# Editing a minibinder against a fungal LAMTOR5

The starting design is a 65-residue minibinder with three helices and one strand. Its target is late endosomal/lysosomal adaptor and MAPK and MTOR activator 5 (LAMTOR5) from Basidiobolus meristosporus CBS 931.73. Every structure and binding outcome here is computed, not measured.

Target sequence: MEANLETIISNLLGNDGVRGVLLADHNGLCLASRGAAPASAAGFISSIANRAQELMVTQENDAPAVSISIETQEHTIVIRREKEMTLAIYK

Starting design: SNRARRLRREIRADAKQVLVLLLGKTEAEVDRILTAVRVRPFDPDDPSTGPLLYNAFRAIFGEDQ

Predicted structure:
Amino acid sequence: MEANLETIISNLLGNDGVRGVLLADHNGLCLASRGAAPASAAGFISSIANRAQELMVTQENDAPAVSISIETQEHTIVIRREKEMTLAIYK
Amino acid sequence: SNRARRLRREIRADAKQVLVLLLGKTEAEVDRILTAVRVRPFDPDDPSTGPLLYNAFRAIFGEDQ
């Protein structure tokens, strides 16, 4: 059963402080994006998630999912990878 | 440890490119404003990503865990 990605992404954008949302697969294909999150970022976001997952393995961490935060003085991008999907939220 | 340092360096490099694209800034500007790139495992007893990410992934994957 497949989720309605467009509805889910639109609902996320409705949350306070969310400026953009991007969903990518493990190969860097943008599956959906909304707001201030250009689809062209999908490759970099997927690469970050792939390497972060490898980093966890290198450190002998058995966690099933990895979380990455990219922080600036005014904004944060939060990335979570689980299974073959990577979600990035620009706040 | 050498592998870990390389992975962290590569993650940071890609993170800068994401910020270039999302913020419309140059790499030099991104270098000045970037404060942290943090990588953490998912901890089922201590949800580090907050309810927003947890609920989003649950909706996408159709799992109630």

Binder helix 1 lies along the target helix that carries F44, R51 and L55, mixing hydrophobic contacts with salt bridges. After helix 2, the binder's strand pairs with a target strand through backbone hydrogen bonds to S67, S69 and E71. A loop leads into helix 3, which covers target I8, L12, L87 and I89 and reaches the charged R80, E82 and K83.

Each step edits the parent, meaning the best design so far.

## Step 1: D14→E/V37→K/A59→I

Binder D14, in helix 1, rests against target F44 and I48, hydrogen-bonds to S47 and forms a salt bridge with R51. Strand residue V37 grazes target I68 and S69, and A59 in helix 3 meets target I8.

This variant is predicted to bind the target far worse and is discarded. It has no reliable pose to inspect. A longer acid could disturb the polar contacts, or isoleucine could crowd target I8, but no edit can be singled out.

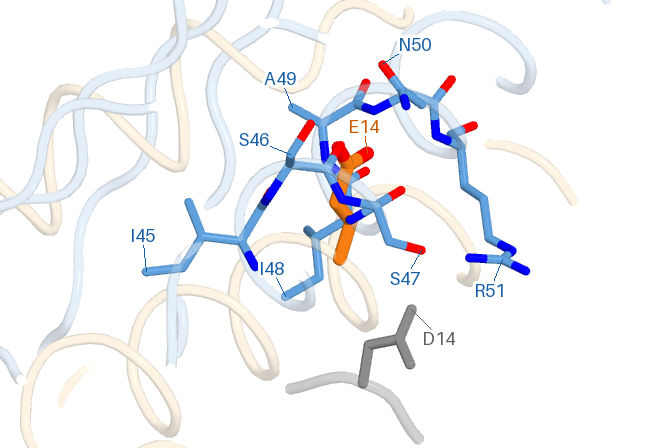
D14→E laid onto the parent's pose near target S47, I48 and R51, with the old side chain gray, the new one orange and target residues blue. Here and below, any dashes link polar atoms that lie close in one sampled model; the text counts only contacts that most of the models share.

## Step 2: Q17→V/V39→G/L53→M

In helix 1, binder Q17 touches target F44. Strand residue V39 sits among target A52, L55 and I68, while L53 in helix 3 meets target R80, L87 and I89.

With these edits, affinity is expected to fall sharply, so the parent stays. The variant cannot be placed with confidence. Glycine removes a hydrophobic side chain and tends to loosen strands, making it a plausible but unproven cause.

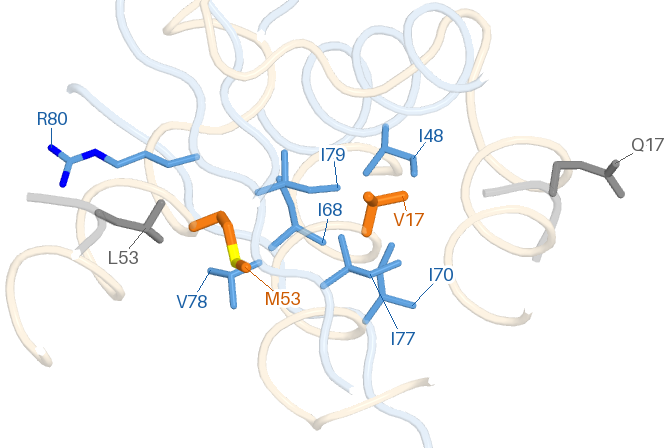
L53→M and Q17→V laid onto the parent's pose, with target I48, I68, I70 and I77 through R80.

## Step 3: F61→L

Binder F61, at the end of helix 3, lies against target E82, K83 and M85.

Next to the parent, the variant is predicted to bind about equally well, and it is not kept. Leucine only brushes target K83 and M85, suggesting that the ring's fuller contact contributes little.

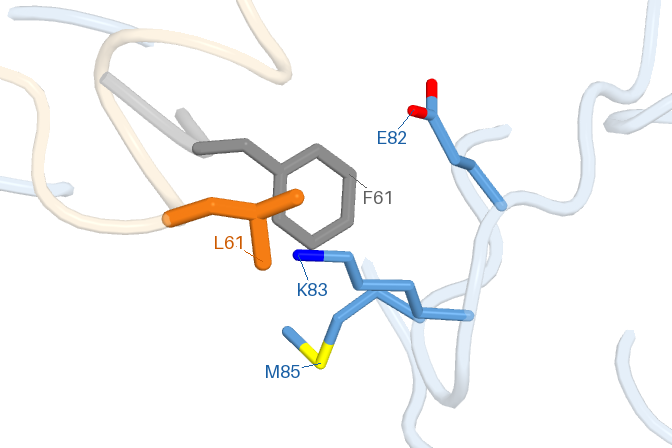
F61→L beside target E82, K83 and M85.

## Step 4: L23→V/R38→H/F61→I

Binder L23, in helix 1, touches target H75. Strand residue R38 pairs with the backbone of target S69 and forms a salt bridge with E71. Binder F61 meets target E82, K83 and M85.

These edits make little difference to predicted binding, and the parent stays. V23 now meets target Y90, and I61 touches target E82. H38 loses the salt bridge but retains the backbone bond, so strand pairing may matter more here than charge.

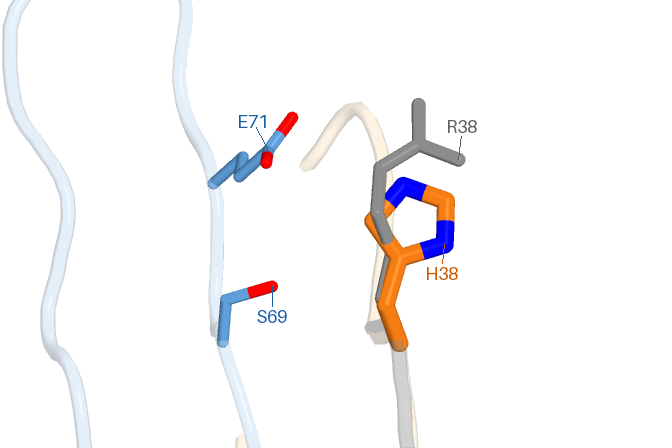
R38→H beside target S69 and E71.

## Step 5: F57→D

In helix 3, binder F57 rests on target R80, E82 and L87.

The F57→D variant is predicted to bind about as well and is not adopted. Aspartate forms a salt bridge with target R80 but sits near the negative E82, and binder L53 and I60 lose some hydrophobic contacts. The new attraction may roughly offset these costs.

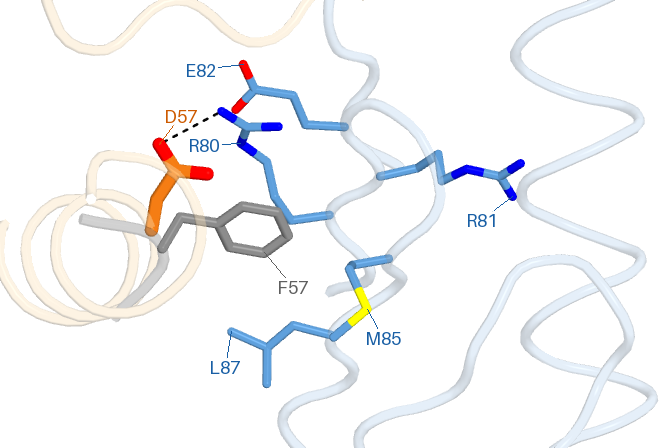
F57→D near target R80, E82 and L87.

## Step 6: R3→Y

Binder R3, early in helix 1, lies against target E54 and forms a salt bridge with it.

With R3→Y, affinity is expected to stay put, and the parent is unchanged. Tyrosine makes only glancing contact with target E54 and T58. The salt bridge probably adds little, as is common where water competes for charged groups.

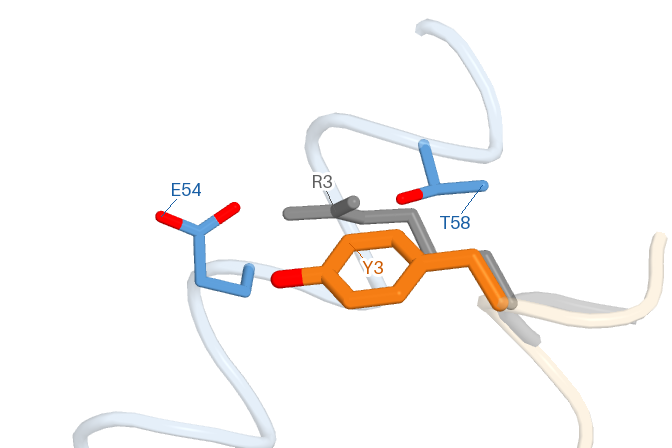
R3→Y near target E54 and T58.

## Step 7: L21→E

Binder L21, late in helix 1, touches target A41 and F44.

Next to the parent, the L21→E variant is predicted to bind better, and it becomes the new parent. Glutamate keeps those contacts, reaches target P38 and hydrogen-bonds to S40. A polar tip may suit this site better than leucine does, although contacts shift elsewhere too, so the hydrogen bond need not be the cause.

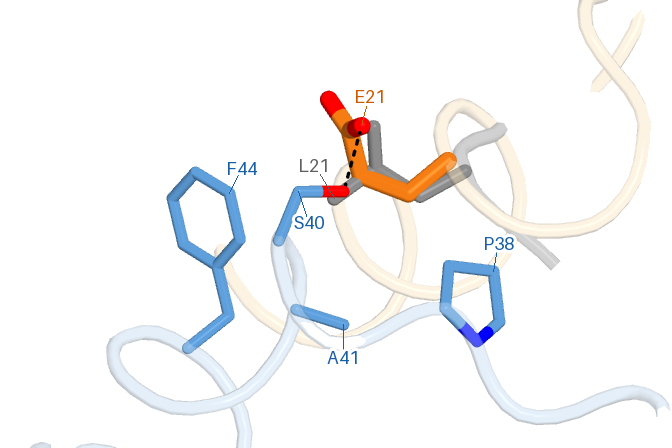
L21→E among target P38, S40, A41 and F44.

## Step 8: L7→W/A15→L/L22→V

All three positions are in binder helix 1. L7 touches target R51, E54 and L55, A15 faces target I70, and L22 meets target H75 and Y90.

These edits make predicted binding much weaker and are dropped. No dependable pose emerges. Tryptophan and leucine add bulk that could push the helix away, while valine shortens a side chain and is less suited to helices. Their effects cannot be separated.

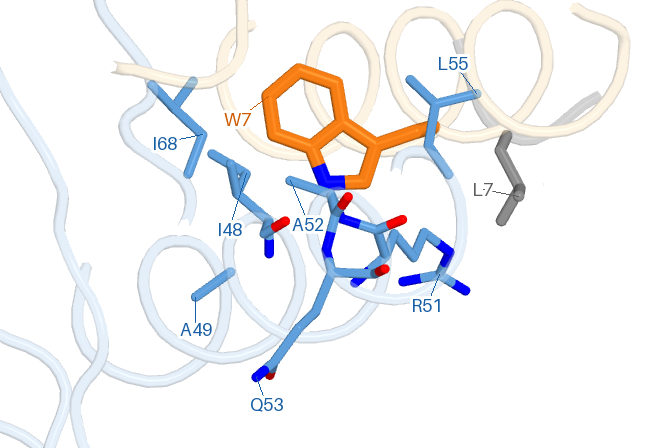
L7→W laid onto the parent's pose near target R51, A52, L55 and I68.

## Step 9: A36→R/R40→E/L53→H

On the binder's strand, A36 touches target E71 and pairs with its backbone, while R40 pairs with target S67. Binder L53 lies against target R80, L87 and I89.

This variant is predicted to bind the target better, and all three edits join E21 in the parent. H53 keeps leucine's contacts, adds target V78, and hydrogen-bonds to the backbone of target V78 and L87. E40 preserves its backbone pairing, while R36 only skims target S69 and E71. Histidine's mix of packing and polar bonding could explain the gain, but the credit belongs to the set.

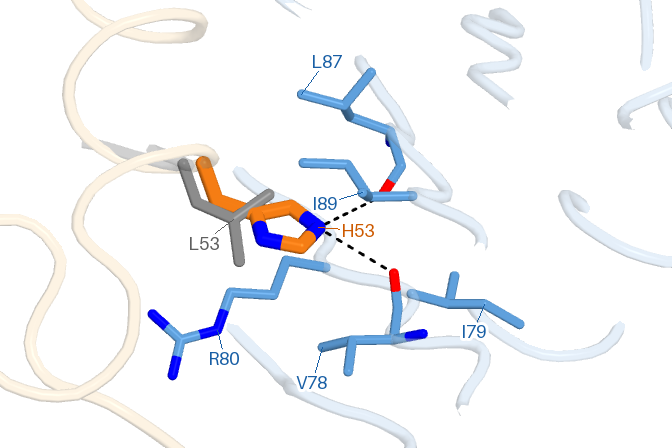
L53→H among target V78, I79, R80, L87 and I89.

## Step 10: P44→Y

Binder P44, in the loop after the strand, touches target A65 and E82.

With P44→Y, affinity is expected to hold steady, so proline stays. Tyrosine just grazes target E82, and contacts around target I70 and T72 rearrange. The larger ring apparently finds no pocket to fill.

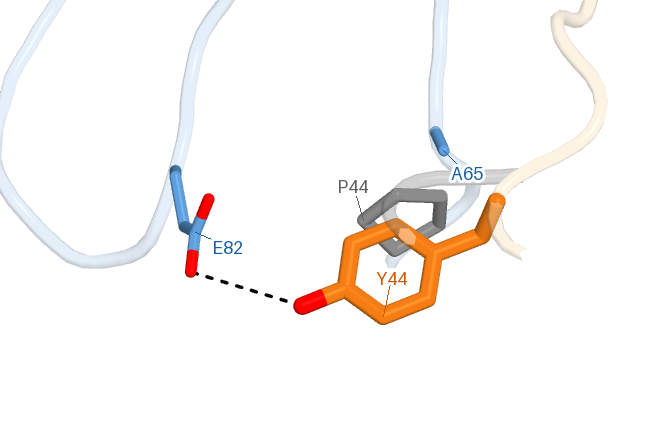
P44→Y near target A65 and E82.

## Step 11: F57→L

In the current parent, binder F57 spans target R80, R81, E82, M85 and L87.

Compared with the parent, the F57→L variant is predicted to bind far worse, and it is discarded. Leucine retains only the contact with target L87. Losing the ring cannot be the whole explanation, since aspartate is tolerated in the starting design. Perhaps this position must engage target R80, by packing or by charge, and leucine does neither.

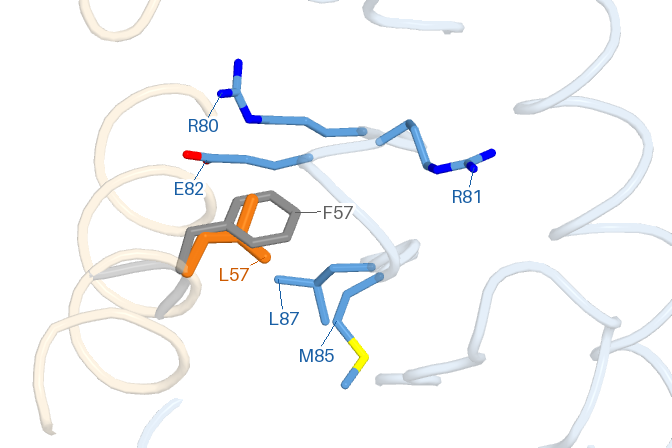
F57→L beside target R80, R81, E82, M85 and L87.

## Step 12: H53→F

Binder H53 sits among target V78, R80, L87 and I89, hydrogen-bonding to the backbone of V78 and L87.

H53→F leaves predicted binding about the same, and histidine stays. Phenylalanine gives up the hydrogen bonds but covers the same residues, plus target I79. A flat ring may be what suits this site, or extra packing may make up for the lost bonds.

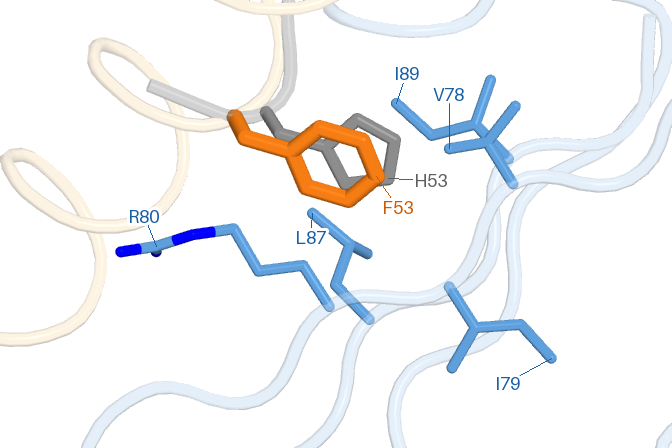
H53→F among target V78, I79, R80, L87 and I89.

## Step 13: L19→A

From helix 1, binder L19 reaches I70 on the target's strand.

The L19→A variant is predicted to bind the target worse and is set aside. Alanine makes no consistent target contact. Binder A15 and V18 now touch target I70, but apparently cannot replace the longer hydrophobic side chain.

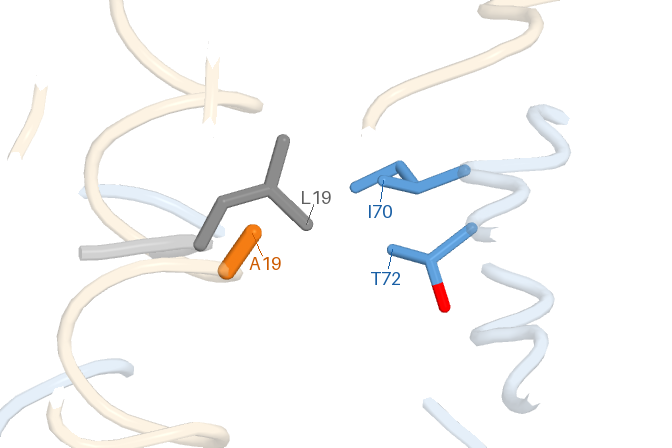
L19→A near target I70 and T72.

## Step 14: L7→E/L22→I/E40→K

In helix 1, binder L7 touches target R51, E54 and L55, and L22 now rests on target P38. Strand residue E40 pairs with the backbone of target S67.

With these edits, affinity is expected to drop steeply, so the parent stays. E7 still touches target L55 and forms a salt bridge with R51, while binder E10 loses its own bridge to that arginine. I22 meets target P38, A41 and F44, and K40 keeps the backbone bond. Placing a charge at a hydrophobic contact may be costly, as may a β-branched residue in a helix, but neither is tested alone.

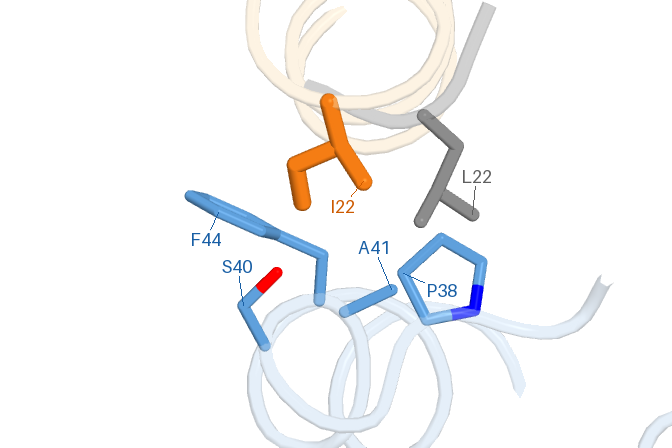
L22→I near target P38, S40, A41 and F44, with the parent laid onto the variant's pose.

## Step 15: A59→V

Binder A59, in helix 3, faces target I8.

Next to the parent, the A59→V variant is predicted to bind worse, and alanine stays. Valine still touches target I8, so the local contacts do not explain the loss. A β-branched side chain may fit poorly or destabilize the helix, which would also be consistent with isoleucine in step 1.

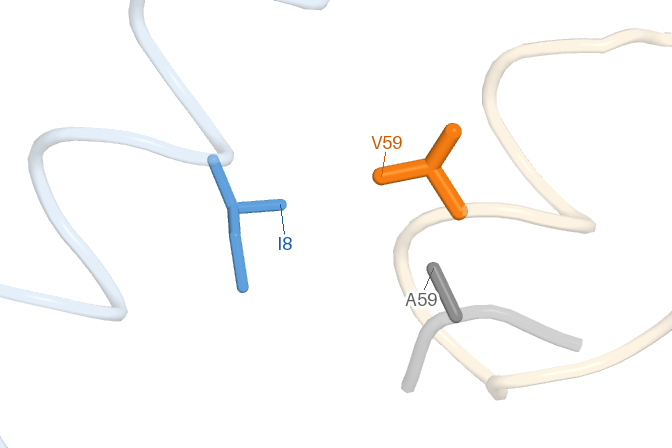
A59→V beside target I8, with the parent laid onto the variant's pose.

## Step 16: L7→F

Binder L7 lies across R51, E54 and L55 of the target helix.

L7→F makes predicted binding neither clearly stronger nor weaker, and leucine stays. The ring keeps target R51 and L55 and reaches A52 and I68, while binder E10 loses its salt bridge to target R51. The gains and losses may cancel.

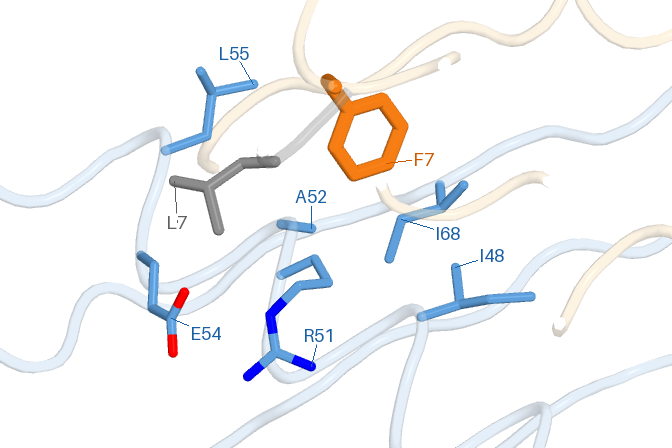
L7→F among target R51, A52, E54, L55 and I68.

## Step 17: E21→S

In the current parent, binder E21 in helix 1 has no persistent contact with the target, unlike in step 7.

The E21→S variant is predicted to bind about as well, and glutamate stays. Serine finds no lasting partner either. The earlier gain may therefore reflect polarity more than any bond specific to glutamate.

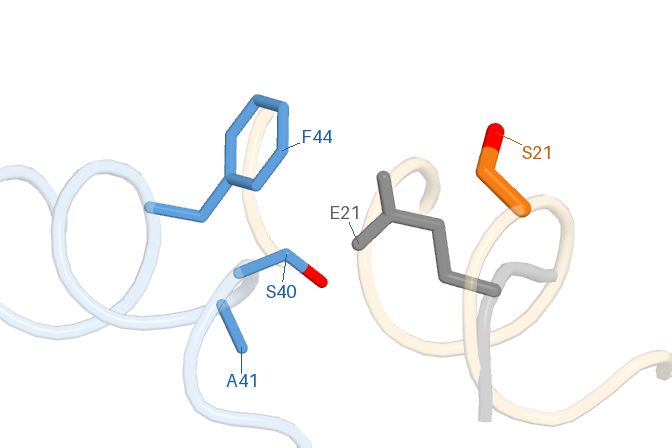
E21→S near target S40, A41 and F44.

## Step 18: V20→A

Binder V20, in helix 1, makes no consistent contact with the target.

With V20→A, affinity is expected to increase, and the variant becomes the parent. Alanine has no regular target partner either, so direct contact cannot explain the gain. Nearby, binder A15, V18 and L19 pick up target I70, I45 and T72 respectively, while some other contacts lapse. Alanine favors helices more than valine does and may help helix 1 settle into place.

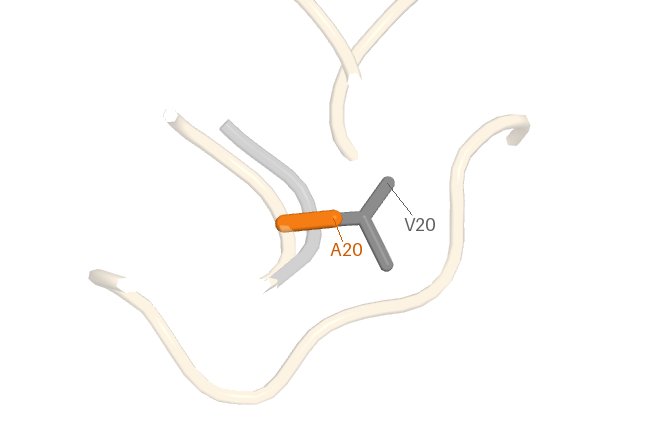
V20→A, with no target residue close enough to be drawn.

## Step 19: R8→V

Binder R8, in helix 1, leans on target L55.

Against the parent, the R8→V variant is predicted to bind about equally well, and it is not kept. Valine scarcely reaches target L55, suggesting that arginine's contact there is dispensable.

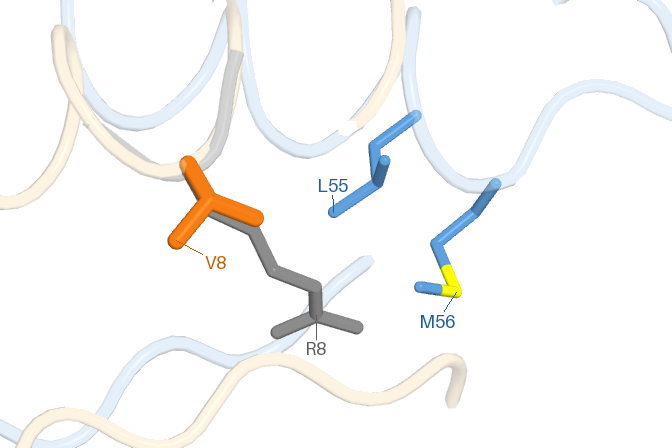
R8→V near target L55 and M56.

## The final design: V20→A/L21→E/A36→R/R40→E/L53→H

The best design comes from step 18 and carries the edits of steps 7 and 9 as well. It is predicted to bind far better than the starting design, and its interface is modelled with confidence. In this model, binder E21 again hydrogen-bonds to target S40, and binder R36 pairs with the backbone of target E71.

Final design: SNRARRLRREIRADAKQVLAELLGKTEAEVDRILTRVRVEPFDPDDPSTGPLHYNAFRAIFGEDQ

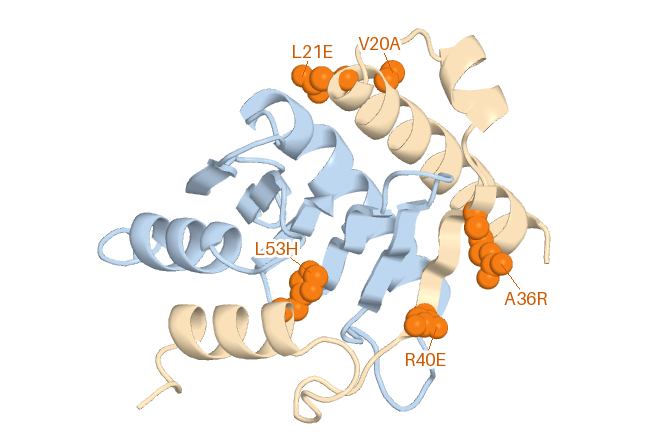
The whole final complex, with the target pale blue, the binder pale orange and side chains that differ from the start as orange spheres.

## What this target wants from a binder

Along binder helix 1, the predictions favor a hydrophobic face with polar borders. Leucine or phenylalanine at position 7 suits target L55, and leucine does better than alanine at 19, beside target I70. Binder I11 and V18 add packing, while E10 and D14 engage target R51 and S47 respectively, though none of these four is tested alone. Alanine is favored over valine at 20, as is a polar residue over leucine at 21.

The favored models keep the binder's strand paired with target S67, S69 and E71 through the backbone. Binder V39 fills the hydrophobic site formed by target A52, L55, M56 and I68.

In helix 3, the predictions favor histidine or phenylalanine at 53, against target V78, L87 and I89, with the caveat that histidine arrives alongside two strand edits. Position 57 appears to need a side chain that engages target R80, and position 59 does best with alanine against target I8. Binder positions 3, 8, 38, 44 and 61 tolerate the replacements tried.

The clearest edits to avoid are F57→L, L19→A and A59→V, each of which weakens predicted binding on its own. Glycine at 39, a longer acid at 14, extra bulk at 15, tryptophan or glutamate at 7, and β-branched residues at 22 also deserve caution, although they appear only in combinations.